# Mutating a helical minibinder against VanRB

The target was VanRB, the response regulator of a two-component system associated with vancomycin resistance. Its binding site combined an acidic helix face with a neighbouring hydrophobic patch.

Target sequence: MTHILVIEDNPDIQELIREFLMAQNFTVDVVGAGTEGILLFQKNSYDLVLLDVMLPDIDGYSICKIMRGQSDVPIIMLTGLHNEESEIKGFELGVDDYITKPFHYTVFIKRVEAVLRRTTTKEAETATILQFHELMLNSTAYAAYVHGNQIELTTKEFEIIYTLLQNRGKVLSRSDLLNKVWGYEHYGDVRVIDTHIKNLRKKLGITYIKTVKGIGYKIEA

Starting 88-residue minibinder: LEERLLRIFREAEEALRRDPGAADEILERAARRLVREFGVDSEEAVRDIKRLLRHQFANVGEVPPEELAELYEPLARVVRRRVRRYAQ

The predicted pose of the binder on its target:
């Protein structure tokens, strides 16, 4: 069940937001002050925060900074009509969207859904399945398939091809790959990467792992 | 009752689409009709409901009618709750 925190001091806006979000089957907590919002945020797990810039006790940008220091939860700022400086400040804090007041509640709901969809898409992209041409990787099972046929990879071989595919179009140096796959505490020779790339090319029979001479490896975009 | 409230919302929406420049008058008339549906005679209630409607019907021309109508049932619940505060 999606759980949304709303921090908004105008009681008319509070009541409408609550009713309209609940009509979409969201669970909603609404508070009128920033201090209450911070307390609830710290006690509960929320999927989205709707945060008014102008609150009676603490400005919304200060609350956003506090919350961003604790969590990557999506934040939509509710702002007064048009203020270029406010938008720049919120962007610098990494907010997910802005909604200017006065707003139409149908448009408001669509923006909430869009932000929630972006978060779900990011989770799906990092979850279990990567597909590229004939290659399919299942990260939970550590399983690779070419044309639907499972290919036996070692754990390190899988992690290398998975990392390259996640970073398609980007050249990853041997050190980058070593750090990402073996971790920063590894003292090994970067040439181990070359051996694993050779084995990957042989086992998978794929041609799109490219060597970028003097730099590293990539999979074409 | 609920059907009558929804009809008032729809008529207000239609009037706003035809004549956006008369929004203040249209919303006041709708607010008075809504408050009257509960047997309440309060100018304060009318002003309260009018303010609420202004939030809901802001920029009505930018939203398809079918999308706006999706929110009428929740809006009716808010109106009912608010007007009943003035019935005492």
């Amino acid at each position: 069940m999606t759980h949304i925190l709303v921090i908004e001091d105008n009681p008319d806006i509070q009541e409408l937001i609550r009713e309209f979000l609940m009509a979409q089957n969201f669970t909603v907590d609404v508070v009128g002050a920033g201090t209450e919002g911070i307390l609830l945020f710290q006690k509960n797990s929320y999927d989205l925060v709707l945060l008014d810039v102008m609150l009676p006790d603490i400005d919304g940008y200060s609350i956003c900074k506090i919350m961003r220091g604790q969590s990557d939860v999506p934040i939509i700022m509710l702002t007064g009509l048009h203020n270029e400086e406010s938008e720049i400040k919120g962007f610098e804090l990494g907010v997910d969207d802005y909604i200017t007041k006065p707003f139409h509640y149908t448009v408001f709901i669509k923006r909430v859904e869009a932000v929630l969809r972006r978060t779900t898409t990011k989770e799906a992209e990092t979850a279990t399945i990567l597909q590229f041409h004939e290659l399919m990787l299942n990260s939970t099972a550590y399983a690779a398939y070419v044309h639907g046929n499972q290919i036996e990879l070692t754990t390190k071989e899988f992690e290398i091809i998975y990392t390259l595919l996640q970073n398609r179009g980007k050249v990853l140096s041997r050190s980058d790959l070593l750090n990402k796959v073996w971790g920063y505490e590894h003292y090994g020779d970067v040439r181990v990467i070359d051996t694993h790339i050779k084995n990957l090319r042989k086992k998978l029979g794929i041609t799109y792992i490219k060597t970028v001479k003097g730099i590293g490896y990539k999979i074409e975009a | 009752l609920e059907e009558r409230l929804l009809r008032i919302f729809r008529e207000a929406e239609e009037a706003l689409r035809r004549d956006p420049g008369a929004a203040d008058e249209i919303l006041e008339r709708a607010a008075r009709r809504l408050v009257r549906e509960f047997g309440v005679d309060s100018e304060e209630a009318v002003r309260d409901i009018k303010r609420l409607l202004r939030h809901q019907f802001a920029n009505v021309g930018e939203v398809p009618p079918e999308e706006l109508a999706e929110l009428y049932e929740p809006l009716a619940r808010v109106v009912r709750r608010r007007v009943r505060r003035y019935a005492q």

Target D12, E15 and E19 supplied the site's negative charge, while L16, F20 and Y105 offered nonpolar surface. The binder approached mainly through helices 3 and 4. All structures and binding changes described here were computed, not measured. Each variant was compared with the parent, meaning the best design up to that point.

## V to T at position 78

Scoring V to T at position 78 suggested much poorer binding. In helix 4, binder V78 had rested against target E15 and E19, but the variant could not be placed reliably. Threonine is similar in size, so its polar hydroxyl was the likely problem.

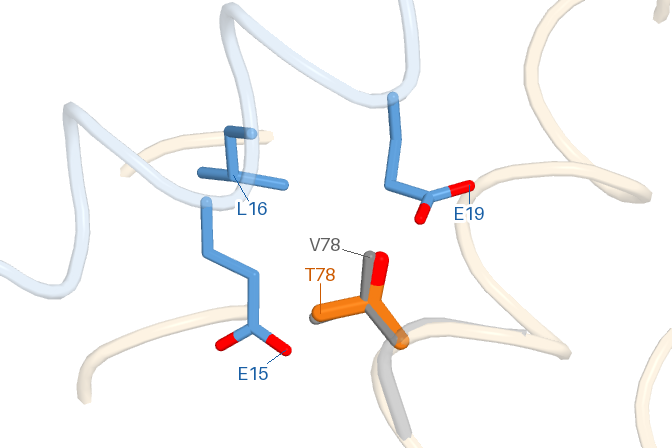
V to T at position 78 on the parent's pose, with the old side chain gray, the new one orange, and target E15, L16 and E19 blue. The close-ups each come from a single predicted structure, whose polar contacts are dashed; the text goes by what most predictions agree on, which may be fewer bonds.

## R to Q at position 82

R to Q at position 82 was expected to weaken the complex. Binder R82, in helix 4, had formed salt bridges with target D12 and E15, which neutral glutamine cannot make. No dependable binding arrangement emerged.

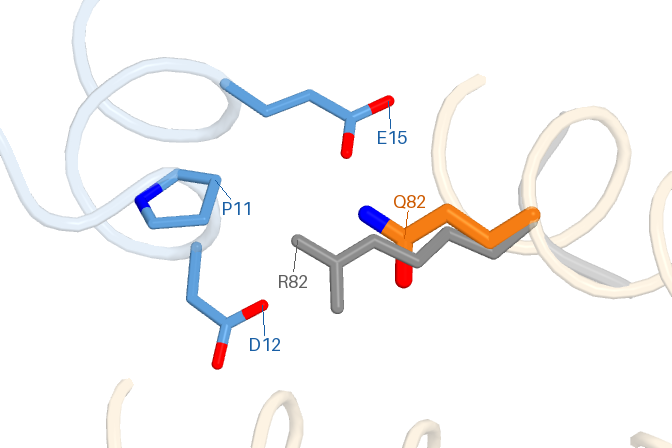
R to Q at position 82 on the parent's pose, with target P11, D12 and E15.

## P to Q at position 74

The variant with P to Q at position 74 was predicted to be far less able to bind. Binder P74, in helix 4, had leaned on target F20. A flexible polar chain probably suited that aromatic surface poorly, though the variant's placement was uncertain.

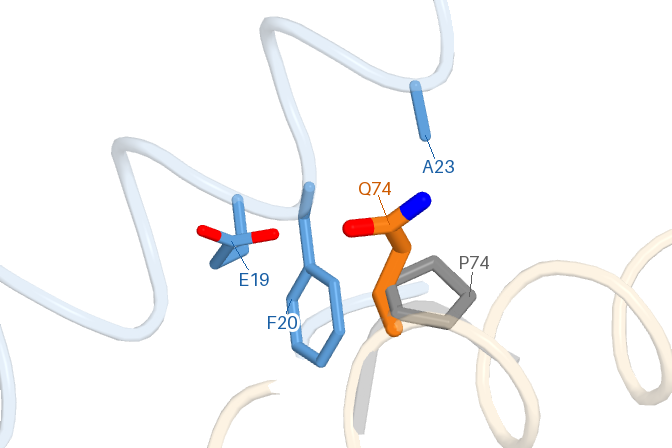
P to Q at position 74 on the parent's pose, with target E19, F20 and A23.

## L to R at position 52

Modelling L to R at position 52 suggested much poorer binding. Binder L52, in helix 3, had made a hydrophobic contact with target L16. The variant found no convincing fit, perhaps because a long, charged side chain was hard to accommodate there.

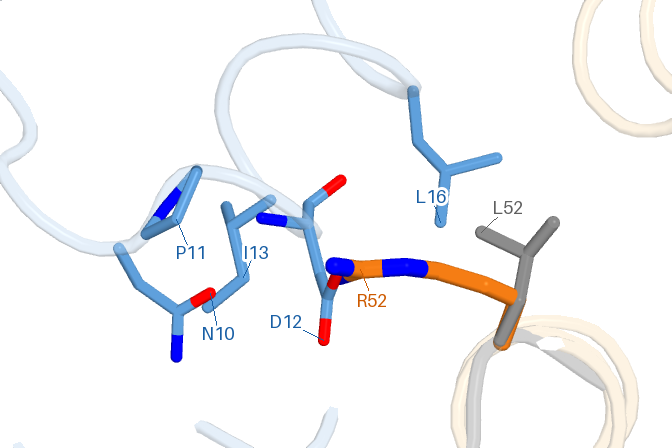
L to R at position 52 on the parent's pose, with target D12, I13 and L16.

## L to V at position 52

L to V at position 52 was expected to leave the complex about as strong. Binder V52 still reached target L16, suggesting that a smaller hydrophobic residue sufficed. The starting design remained the parent.

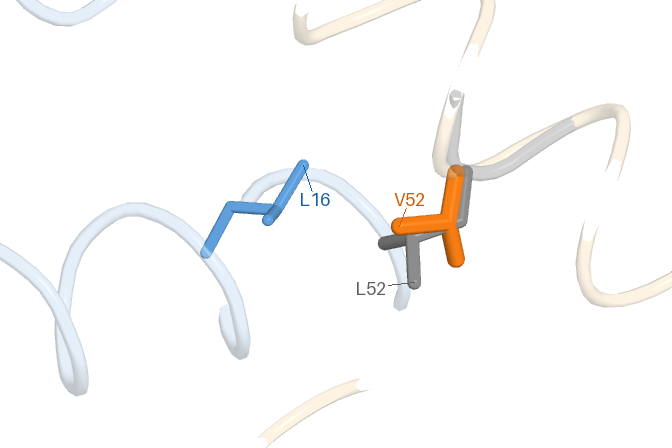
L to V at position 52 on the variant's pose, with target L16.

## N to M at position 59

N to M at position 59 was predicted to leave the binder better able to bind. In helix 3, binder N59 had only grazed target H104, whereas M59 settled against H104 and V107, plausibly helped by its longer nonpolar chain.

The binder also shifted. Among other changes, its Q56 gained a hydrogen bond to the backbone of target Y105, and its R51 lost a salt bridge to target D12. This variant became the parent.

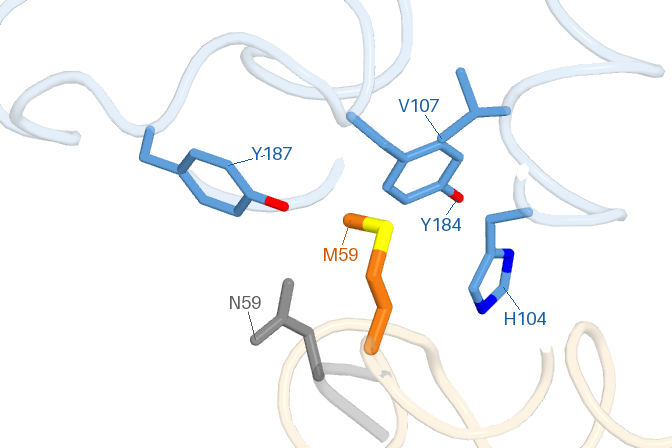
N to M at position 59 on the variant's pose, with target H104, V107, Y184 and Y187.

## R to Q at position 77

Scoring R to Q at position 77 pointed to much poorer predicted binding. Binder R77, in helix 4, had lain against target E19 and formed a salt bridge with it. Losing that charge pair was the likely cause, although the variant gave no reliable complex to inspect.

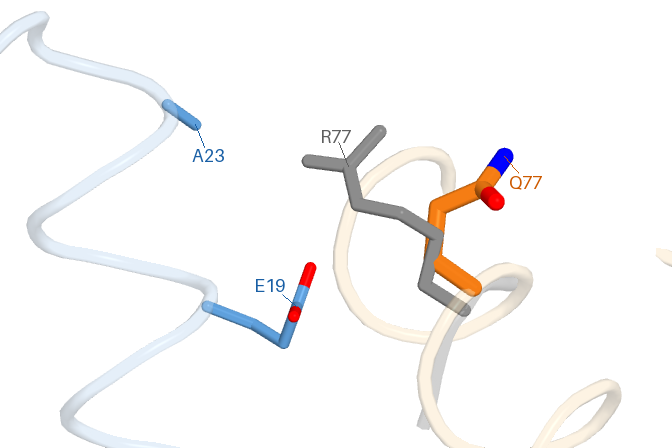
R to Q at position 77, with target E19 and A23.

## Q to A at position 56

Q to A at position 56 was expected to strengthen the complex. Binder Q56, in helix 3, had touched target F20 and made hydrogen bonds along F103 to Y105. Alanine instead met target L16.

The binder moved again, restoring its R51 salt bridge to target D12 and its L52 contact with target L16, while its M59 left target H104. The smaller side chain may have allowed a fit worth more than the lost hydrogen bonds. The mutation was carried forward.

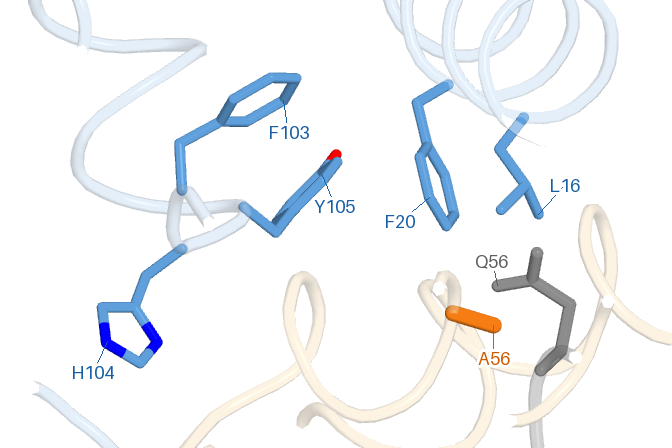
Q to A at position 56, with target L16, F20, F103, H104 and Y105.

## L to F at position 71

The variant with L to F at position 71 was predicted to bind better. In helix 4, binder L71 had contacted only target Y105, while the larger phenylalanine reached both F20 and Y105. Covering both rings probably helped, even as binder R82 lost a hydrogen bond to the backbone of target P11. This variant became the parent.

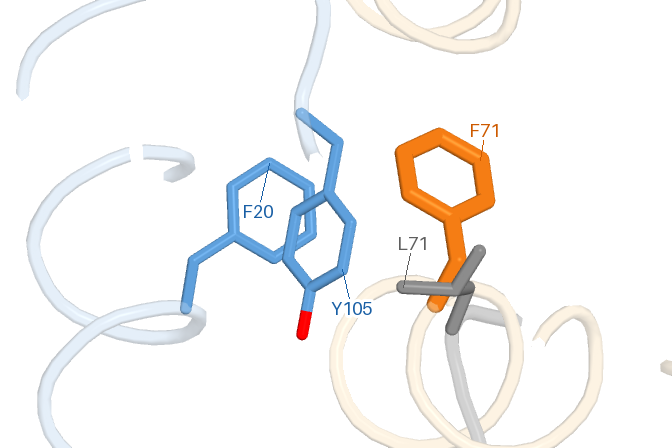
L to F at position 71, with target F20 and Y105.

## R to K at position 51

Modelling R to K at position 51 suggested roughly unchanged binding. Binder R51, in helix 3, had formed a salt bridge with target D12, which lysine hardly reached. That bridge apparently contributed little, and the parent was retained.

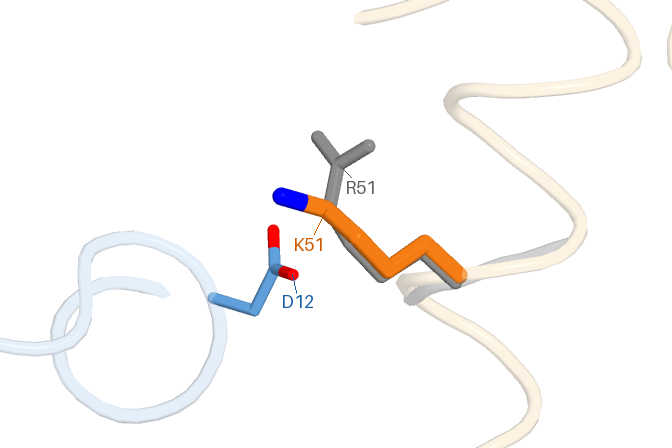
R to K at position 51, with target D12.

## P to A at position 74, R to Q at 81, R to S at 82

Together, P to A at position 74, R to Q at position 81 and R to S at position 82 were expected to weaken the complex greatly. Binder P74 had covered target E19 and F20, and the two arginines had between them paired with target D12, E15 and E19. The variant had no trustworthy placement. Lost charge was a plausible cause, but the separate contributions were unresolved.

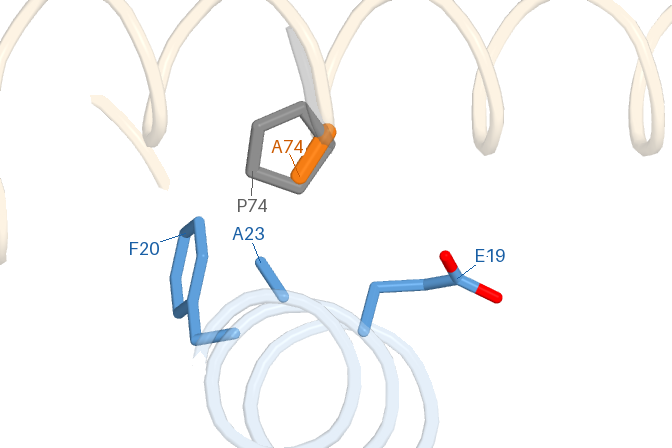
P to A at position 74 on the parent's pose, with target E19, F20 and A23.

## F to I at position 71

F to I at position 71 was predicted to leave the binder about as able to bind. Isoleucine kept the contact with target Y105 but lost F20. Binder V60 picked up that ring instead, possibly compensating. The parent kept F71.

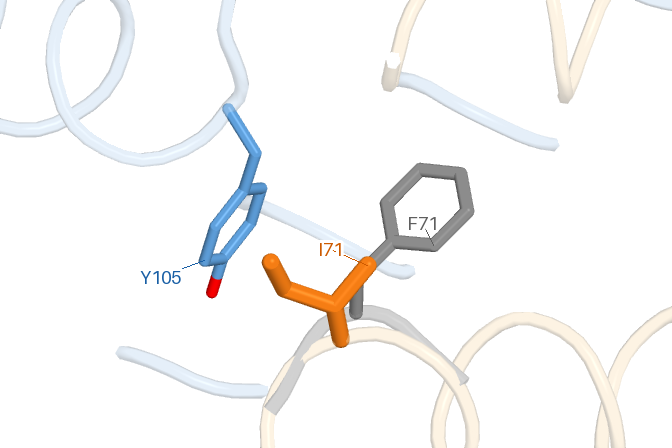
F to I at position 71 on the variant's pose, with target Y105.

## M to V at position 59

Modelling M to V at position 59 suggested poorer binding. Binder M59 had nestled among target L16, F20 and F103. In a shifted complex, valine touched target I13 and F103, and its backbone hydrogen bond went to F103 rather than Y105. Valine was probably too short to span the same patch.

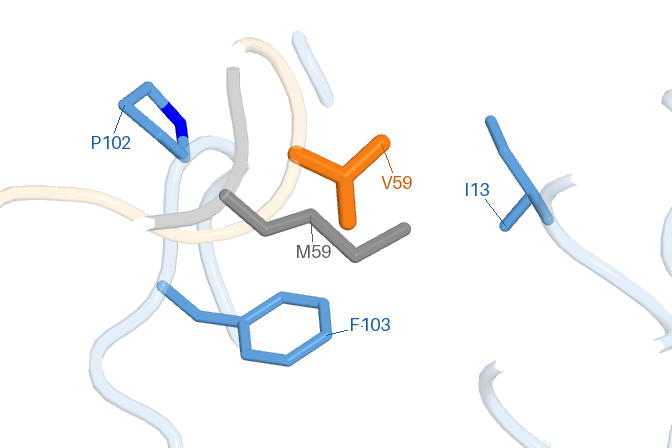
M to V at position 59 on the variant's pose, with target I13, P102 and F103.

## E to V at position 13, V to I at 78, V to L at 83

Combining E to V at position 13, V to I at position 78 and V to L at position 83 was expected to strengthen the complex. Binder I78 kept valine's contacts with target E15 and E19 and added L16, while binder E70 came against target Y105. Binder positions 13 (helix 1) and 83 (helix 4) had no persistent target contact before or after. The added packing may have helped, but no mutation was tested alone. All three were carried forward.

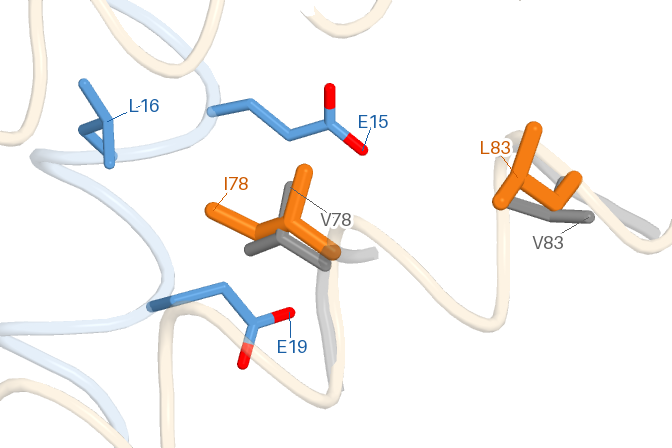
V to I at position 78 and V to L at position 83, with target E15, L16 and E19.

## P to S at position 64, L to H at 68, F to L at 71

The variant with P to S at position 64, L to H at position 68 and F to L at position 71 was predicted to bind less well. Binder L71 touched target Y105 but not F20, and binder E70 lost its Y105 contact. Binder positions 64 (a loop) and 68 (helix 4) made no lasting target contact in either design. Reduced aromatic coverage could explain the decline, though the other two mutations may have contributed.

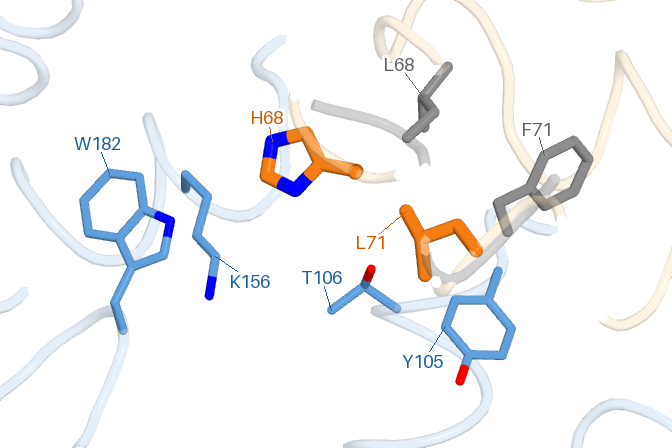
F to L at position 71 and L to H at position 68 on the variant's pose, with target Y105, T106, K156 and W182.

## R to A at position 82

Modelling R to A at position 82 suggested much poorer binding. The binder lost this position's salt bridges to target D12 and E15, and alanine made no consistent contact in their place. As with glutamine, the missing positive charge seemed responsible.

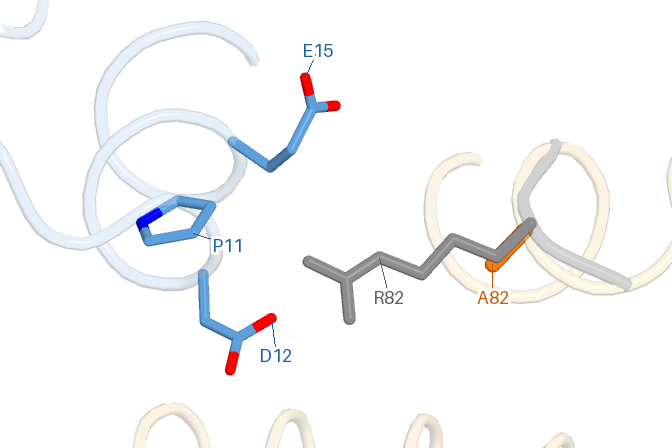
R to A at position 82, with target P11, D12 and E15.

## The final design and what VanRB wanted

Best design overall: LEERLLRIFREAVEALRRDPGAADEILERAARRLVREFGVDSEEAVRDIKRLLRHAFAMVGEVPPEELAEFYEPLARIVRRRLRRYAQ

This binder carried V13, A56, M59, F71, I78 and L83. It was predicted to bind far better than the starting design, with a confidently modelled interface.

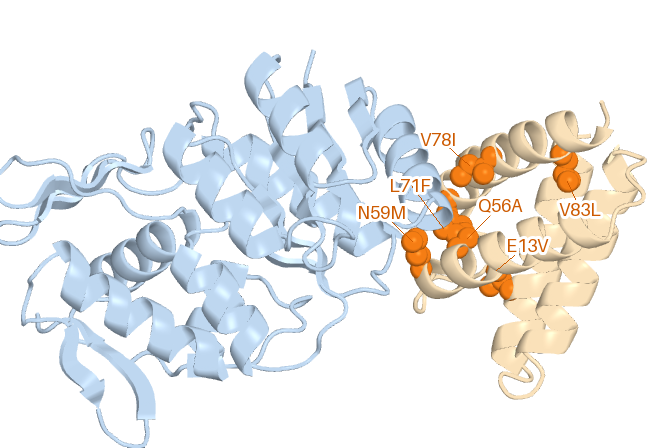
The final complex, with the target pale blue, the binder pale orange and side chains that differ from the start as orange spheres.

The predictions favored positive charge along binder helix 4, where R77, R81 and R82 faced target D12, E15 and E19. Neutral replacements at 77 or 82 were changes to avoid, while 81 was never changed alone. The salt bridge from binder R51 appeared more dispensable.

They also favored nonpolar coverage of target L16, F20, F103 and Y105. On the binder, that meant leucine or valine at 52, a small alanine at 56, a long methionine at 59, phenylalanine or isoleucine at 71, proline at 74 and a branched hydrophobe at 78. They disfavored shortening position 59 and putting polar or charged side chains at 52, 74 or 78, even with the target's acidic residues nearby.